Mutating a nanobody against a Sphingomonas DUF6894 protein

The surface covered by this nanobody ran from the face of a helix, across neighboring strands, to the loops beside them. It belonged to a DUF6894 domain-containing protein from Sphingomonas, and it offered a mix of aromatic, aliphatic and polar side chains, several of them acidic. All structures here were computed, and every verdict on binding came from a prediction, not a measurement.

The target sequence: MQRYFFNVRDGASYLDAVGQEFASLADARAAAVRYAADVMRDETAALLSGEDWRVELVNEHGTIVFSIVVFTFAP

The starting nanobody: EVQLVESGGGLVQPGGSLRLSCAASGFRAQFYQMSWVRQAPGKGLEWIGRITPPGPKDYNPSLKSLVTISRDNSKNTLYLQMNSLRAEDTATYYCARQDGPDSSDYGHRGEGLGYWGQGTTVTVSS

Predicted structure:
Amino acid sequence: MQRYFFNVRDGASYLDAVGQEFASLADARAAAVRYAADVMRDETAALLSGEDWRVELVNEHGTIVFSIVVFTFAP
Amino acid sequence: EVQLVESGGGLVQPGGSLRLSCAASGFRAQFYQMSWVRQAPGKGLEWIGRITPPGPKDYNPSLKSLVTISRDNSKNTLYLQMNSLRAEDTATYYCARQDGPDSSDYGHRGEGLGYWGQGTTVTVSS
């Protein structure tokens, strides 16, 4: 089990100070993907009017080991 | 300003069920670890469980079969479902936002809980 942290950034930073333990990096990455999907679904209006945003998966050593970056464009 | 408001408490018969709500304002609860704790009259705080930002939940092992935590992110609201209630479940129930790291032993006290609601009281009549 290792601890991973799920940060969100959209111009501001929302840092996960607690984290959660996972049996593998693969499990933590899957959770990050689902988390990003939940944010898109639940924060649609705020996110569509704001800057690009991301979910950062950070290990217990402070290293970003996975990111999901979402860009939106209005030509 | 950060606020947490619990509701849904009341009188319930033994064996009954109750769902408590925690309305968050001033922040997005989806981005924080959120916890439920309770305090029986004359007793210390007892940790019930938590929901993490990506959604997974952890519970106090002694309560795991009786409680379920859920979250409606569109309403910025957490819920605590309690089933098969007993007289010993009589307590004031609080939701709290986790603002600091906890230890692997965190479930033993309310360390790292930065913001708390005023609580909602549940009474289970015998």

Residues are numbered sequentially along each chain, without an antibody numbering scheme. Each mutant was built on, and compared with, the parent sequence, meaning the best design up to that point.

P53->W, in the nanobody's CDR2, was predicted to be deleterious. The proline had rested against Y35 on the target's helix, and with tryptophan the complex could not be modelled reliably. The large indole may not have fitted, or the loop may have needed proline's rigidity.

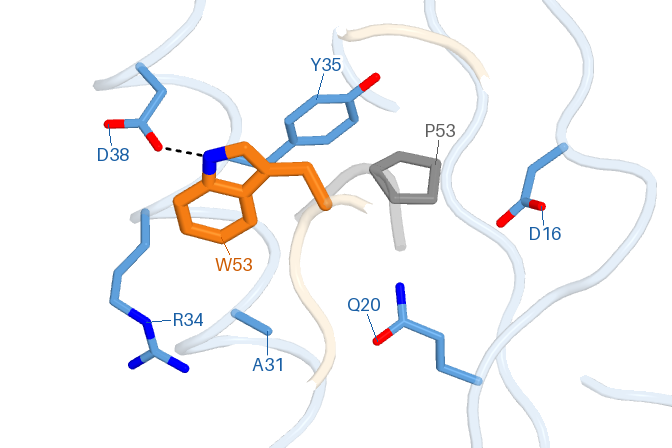
P53->W is shown with the old side chain in gray, the new one in orange, and target residues including R34, Y35 and D38 in blue. Here and below, any dashes link polar atoms that lie close in one sampled model; the discussion ignores those that don't recur across predictions.

Q30->I, in CDR1, was favored by the calculation. Glutamine had touched the target's V39, whereas isoleucine lay against Y35, D38 and V39 and made a backbone hydrogen bond to Y35. A compact, branched hydrocarbon probably suited this helix face better than a flexible amide. I30 became part of the parent sequence.

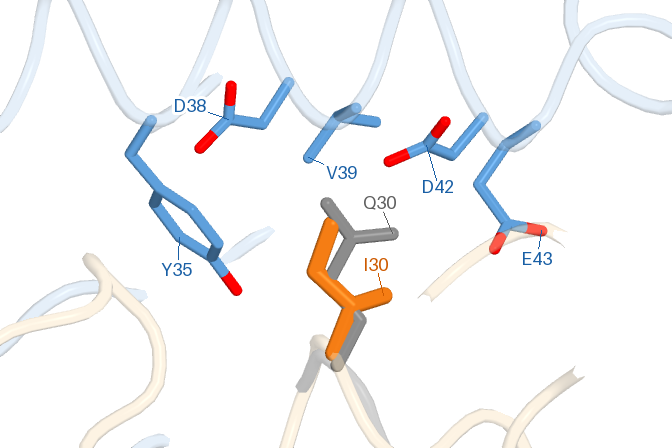
Q30->I is drawn beside target residues Y35, D38 and V39.

The CDR2 mutation P54->F was expected to hurt badly. Proline had nestled against the target's F6 and Y35, where a strand meets the helix. The mutant had no trustworthy placement, so crowding by the larger ring is only a plausible guess.

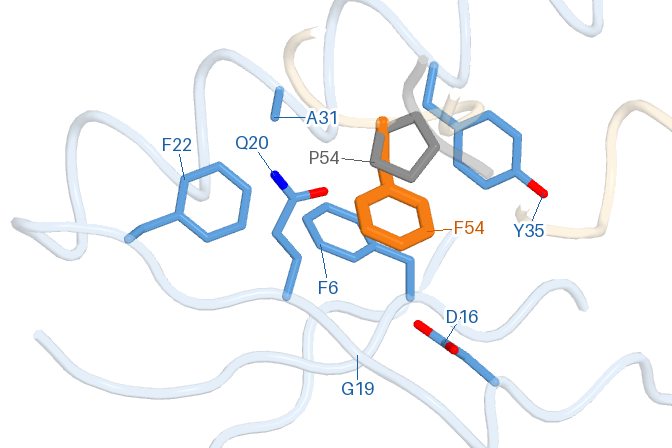
P54->F appears with target residues F6, Q20, F22 and Y35.

P54->D was strongly disfavored too, and again no dependable binding geometry emerged. A carboxylate is costly to strip of water, which would make it a poor replacement for proline against the target's F6 and Y35 rings.

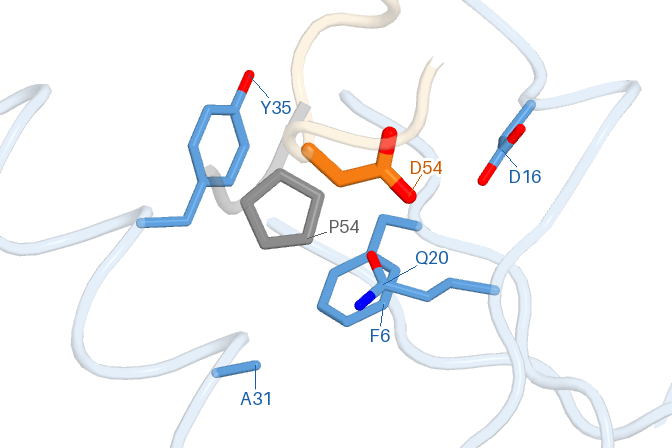
P54->D is shown near target residues F6, D16 and Y35.

With T52->L, also in CDR2, the modelled interaction got weaker. Threonine had hydrogen-bonded to Q20 on a target strand. Leucine, which has no hydroxyl, leaned on the target's V18 instead, while the nanobody's Q98 lost its own contact with V18. The mutant seemed to give up a polar bond merely to change which residue covered that valine.

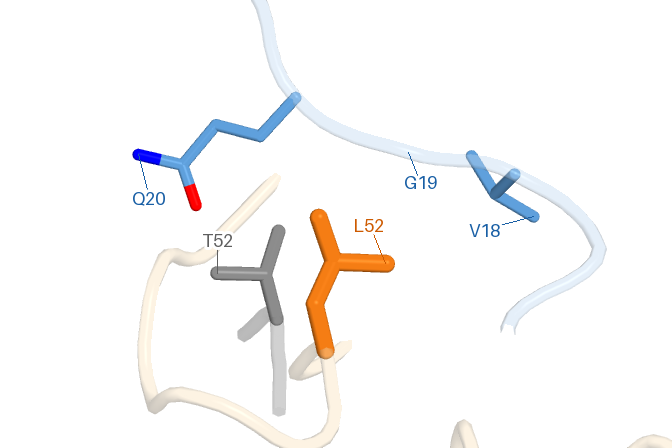
T52->L is drawn with target residues V18, G19 and Q20.

P54->N was predicted to be deleterious. Asparagine kept the contacts with the target's F6 and Y35 and formed a hydrogen bond to Q20, but the nanobody's T52 lost its bond to that same glutamine. One bond had replaced another, and the loop presumably also missed proline's stiffness.

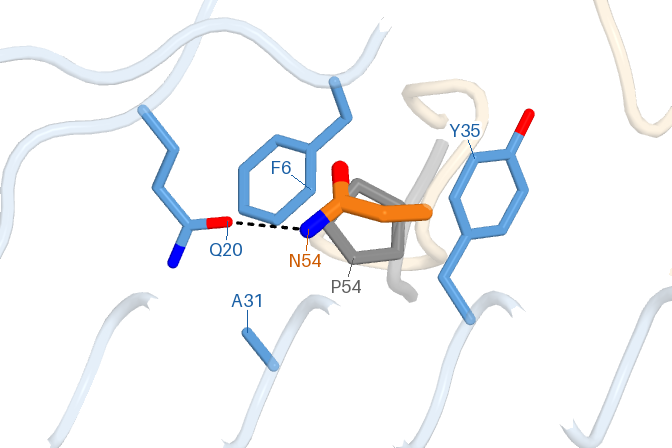
P54->N appears among target residues F6, Q20, A31 and Y35.

The calculation disfavored F31->V in CDR1. Phenylalanine had spanned the target's V8, Y14 and V39, touching strand, loop and helix at once. The valine mutant could not be positioned with confidence, but such a short side chain would likely struggle to fill that hydrophobic patch.

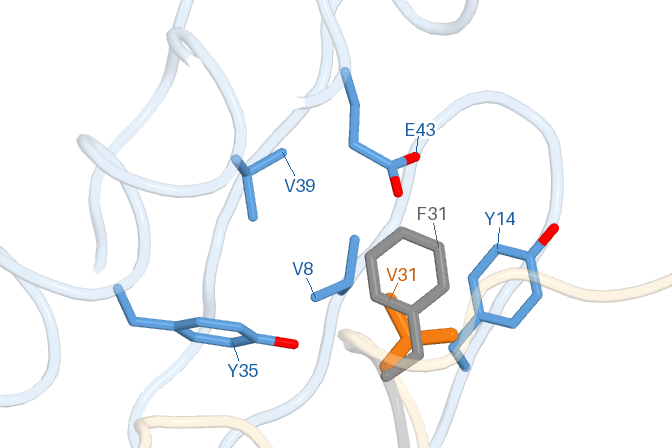
F31->V is shown with target residues V8, Y14 and V39.

R28->N, in the same loop, was expected to hurt a great deal. Arginine had lain against the target's E43 and formed a salt bridge with it. Asparagine has neither the charge nor the reach for that, a likely explanation, although the mutant's model was too uncertain to confirm it.

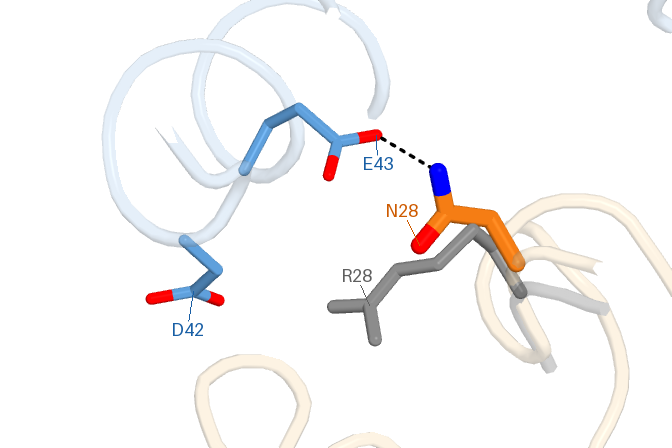
R28->N is drawn beside target residues D42 and E43.

P56->F, in CDR2, made the modelled interaction much stronger. Proline had reached only the target's Q20. Phenylalanine kept that contact and extended to F22 on the strand and A31 on the helix, apparently covering nonpolar surface that the small proline ring had left open. F56 was carried forward alongside I30.

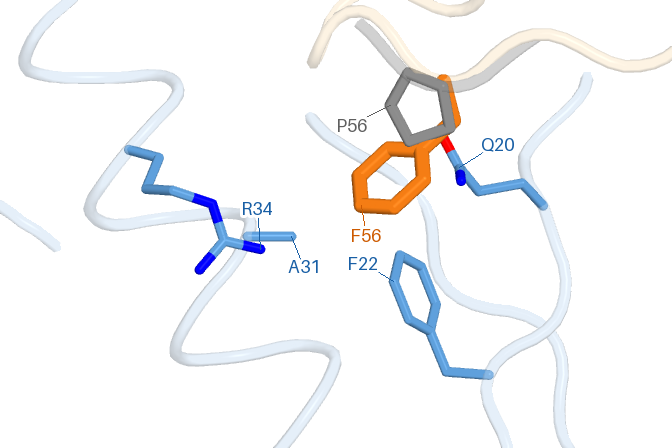
P56->F appears with target residues Q20, F22, A31 and R34.

I30->F was predicted to be highly deleterious. In this parent sequence, isoleucine touched the target's E43 as well as Y35, D38 and V39. Phenylalanine still met those helix residues, but lost E43 and the backbone hydrogen bond to Y35. The nanobody's F31 also came away from V39, and its P54 from Y35, suggesting that the bulky ring kept its neighbors from settling onto the helix.

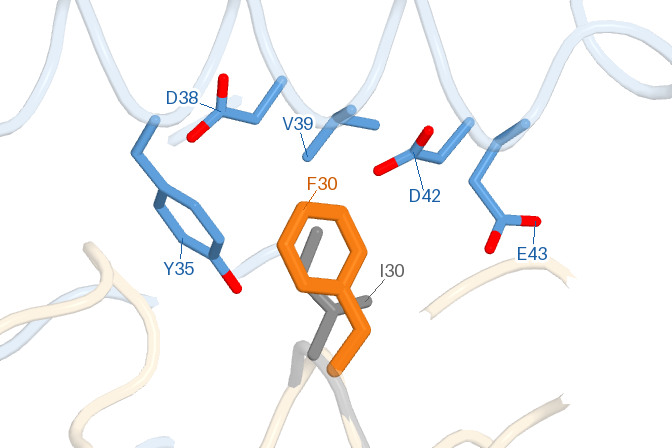
I30->F is shown near target residues Y35, D38, V39 and E43.

T52->V was heavily disfavored. Threonine had both pressed against the target's Q20 and hydrogen-bonded to it, while valine only grazed it. The two side chains have nearly the same shape, with a methyl in place of a hydroxyl, so this result and the leucine mutant together pointed to the hydroxyl as the important feature.

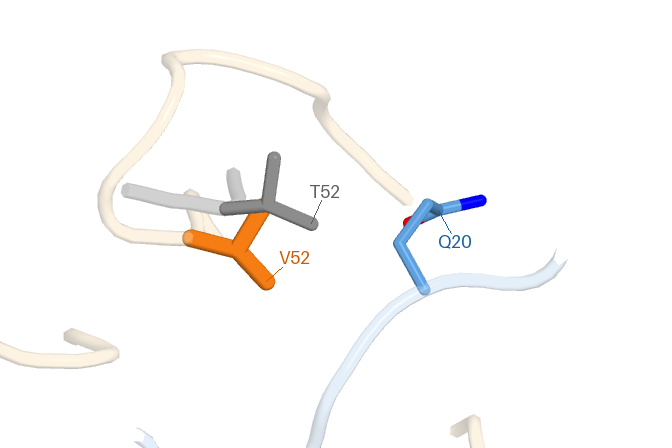
T52->V is drawn next to target residue Q20.

D99->E, in CDR3, was predicted to be neutral. Both acids made only glancing contact with A17 in a target loop, and lengthening the side chain while keeping its charge changed little. The parent sequence retained D99.

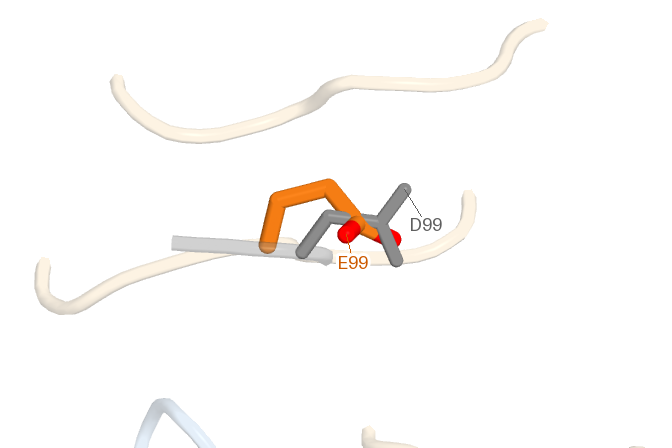
D99->E is shown with no target residue close enough to draw.

With P54->Y, the modelled interaction became far weaker. Tyrosine still touched the target's F6 and Y35, added D16 and Q20, and hydrogen-bonded to D16, while the nanobody's R50 gained a bond to Q20. However, T52 lost its hold on the target's Q20, and I30 stopped packing against Y35. The new contacts seem to have displaced more valuable ones.

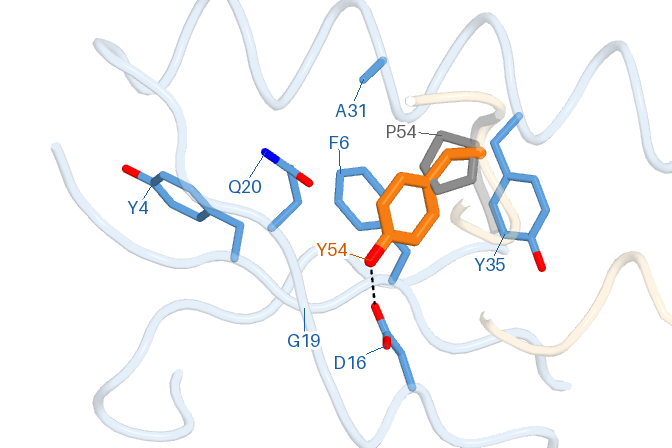
P54->Y appears among target residues F6, D16, Q20 and Y35.

F31->K was expected to hurt severely. Lysine stayed against the target's Y14 but left V8 and V39, forming salt bridges with D10 and E43 instead. The nanobody's R28 switched its salt bridge from E43 to D42, and I30 lost touch with E43 as well. The added charge pairing apparently could not repay the lost hydrophobic contacts and the disturbance to CDR1.

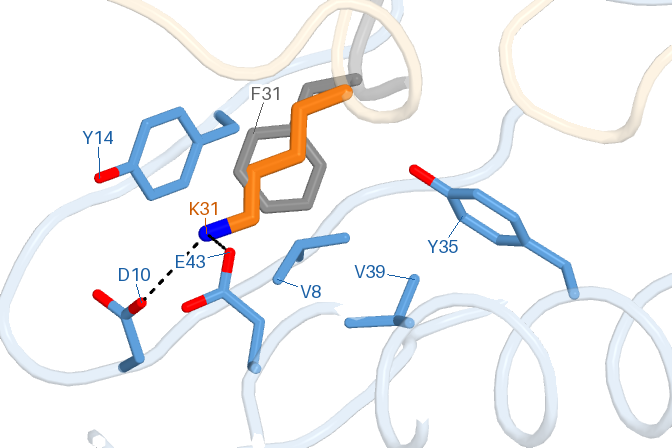
F31->K is drawn with target residues V8, D10, Y14, V39 and E43.

F56->N was disfavored by the calculation. Asparagine held on to the target's Q20 but not F22 or A31, and the nanobody's T52 no longer packed against Q20. A small polar group was probably a poor match for the surface the ring had covered.

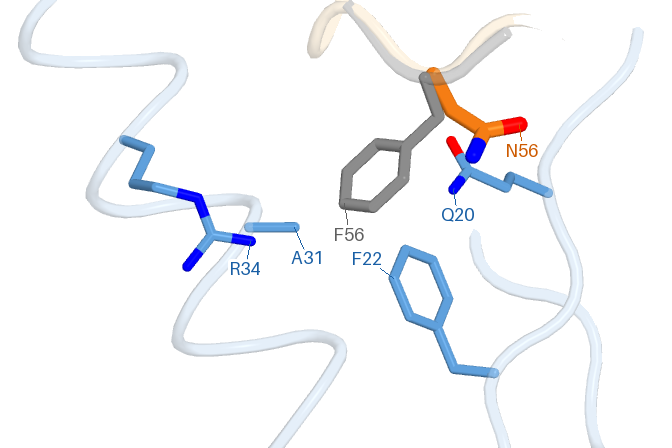
F56->N is shown beside target residues Q20, F22 and A31.

A29->I, in CDR1, was predicted to be beneficial. Neither alanine nor isoleucine made consistent contact with the target, so the contacts did not explain the gain, though an effect on loop shape is possible. I29 joined the parent sequence.

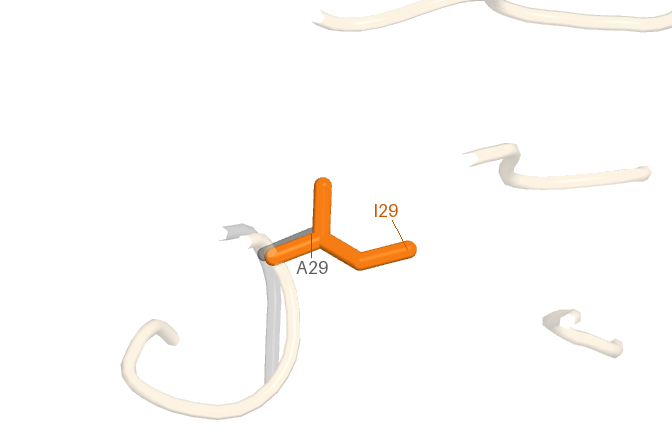
A29->I appears without target residues, none being near enough to draw.

F56->V weakened the modelled interaction. Valine, like proline and asparagine at this position, touched the target's Q20 but fell short of F22 and A31. Hydrophobicity alone seemed insufficient without the reach of the ring, and F56 stayed.

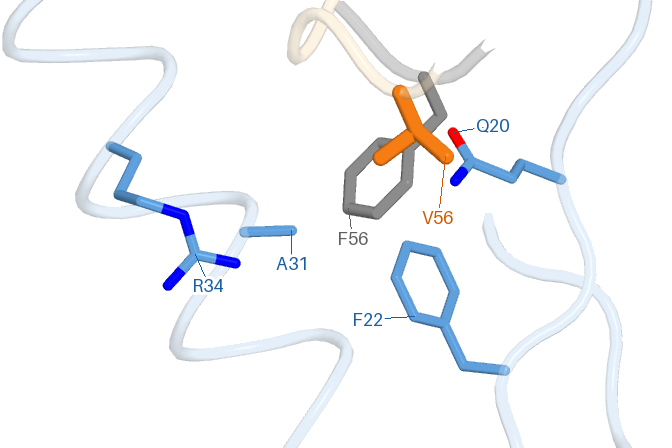
F56->V is drawn near target residues Q20, F22 and A31.

The best design overall combined A29->I, Q30->I and P56->F. Its interface was modelled with confidence, and the calculation favored it over the starting nanobody by a wide margin.

Its sequence: EVQLVESGGGLVQPGGSLRLSCAASGFRIIFYQMSWVRQAPGKGLEWIGRITPPGFKDYNPSLKSLVTISRDNSKNTLYLQMNSLRAEDTATYYCARQDGPDSSDYGHRGEGLGYWGQGTTVTVSS

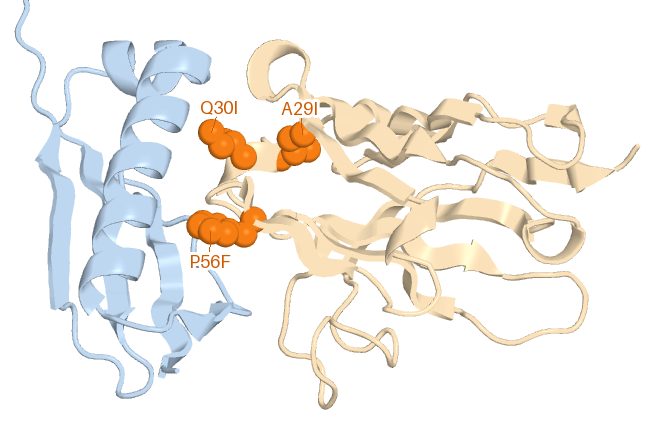
The whole final complex is shown with the target in pale blue, the nanobody in pale orange, and side chains that differ from the start as orange spheres.

Against this target, the predictions favored an interface carried mainly by CDR1 and CDR2. In CDR1, that meant a long, positive R28 for the target's E43, a branched aliphatic I30 on the helix, and an aromatic F31 across the target's V8, Y14 and V39, with isoleucine preferred at 29 for reasons that remained unclear. In CDR2, it meant a hydroxyl at 52 for the target's Q20, compact prolines at 53 and 54 against Y35 (the latter also against F6), and a ring at 56 large enough to reach F22 and A31. The nanobody's Q33 and Q98 also touched the target's V18, and its framework N73 hydrogen-bonded to D42, but these positions were not varied.

The predictions disfavored bulky aromatics at nanobody positions 30, 53 and 54, lysine at 31, aspartate or asparagine at 54, smaller side chains at 31 and 56, and loss of the charge at 28 or the hydroxyl at 52. New contacts were expected to help when they extended the existing interface, and to hurt when they came at a neighbor's expense.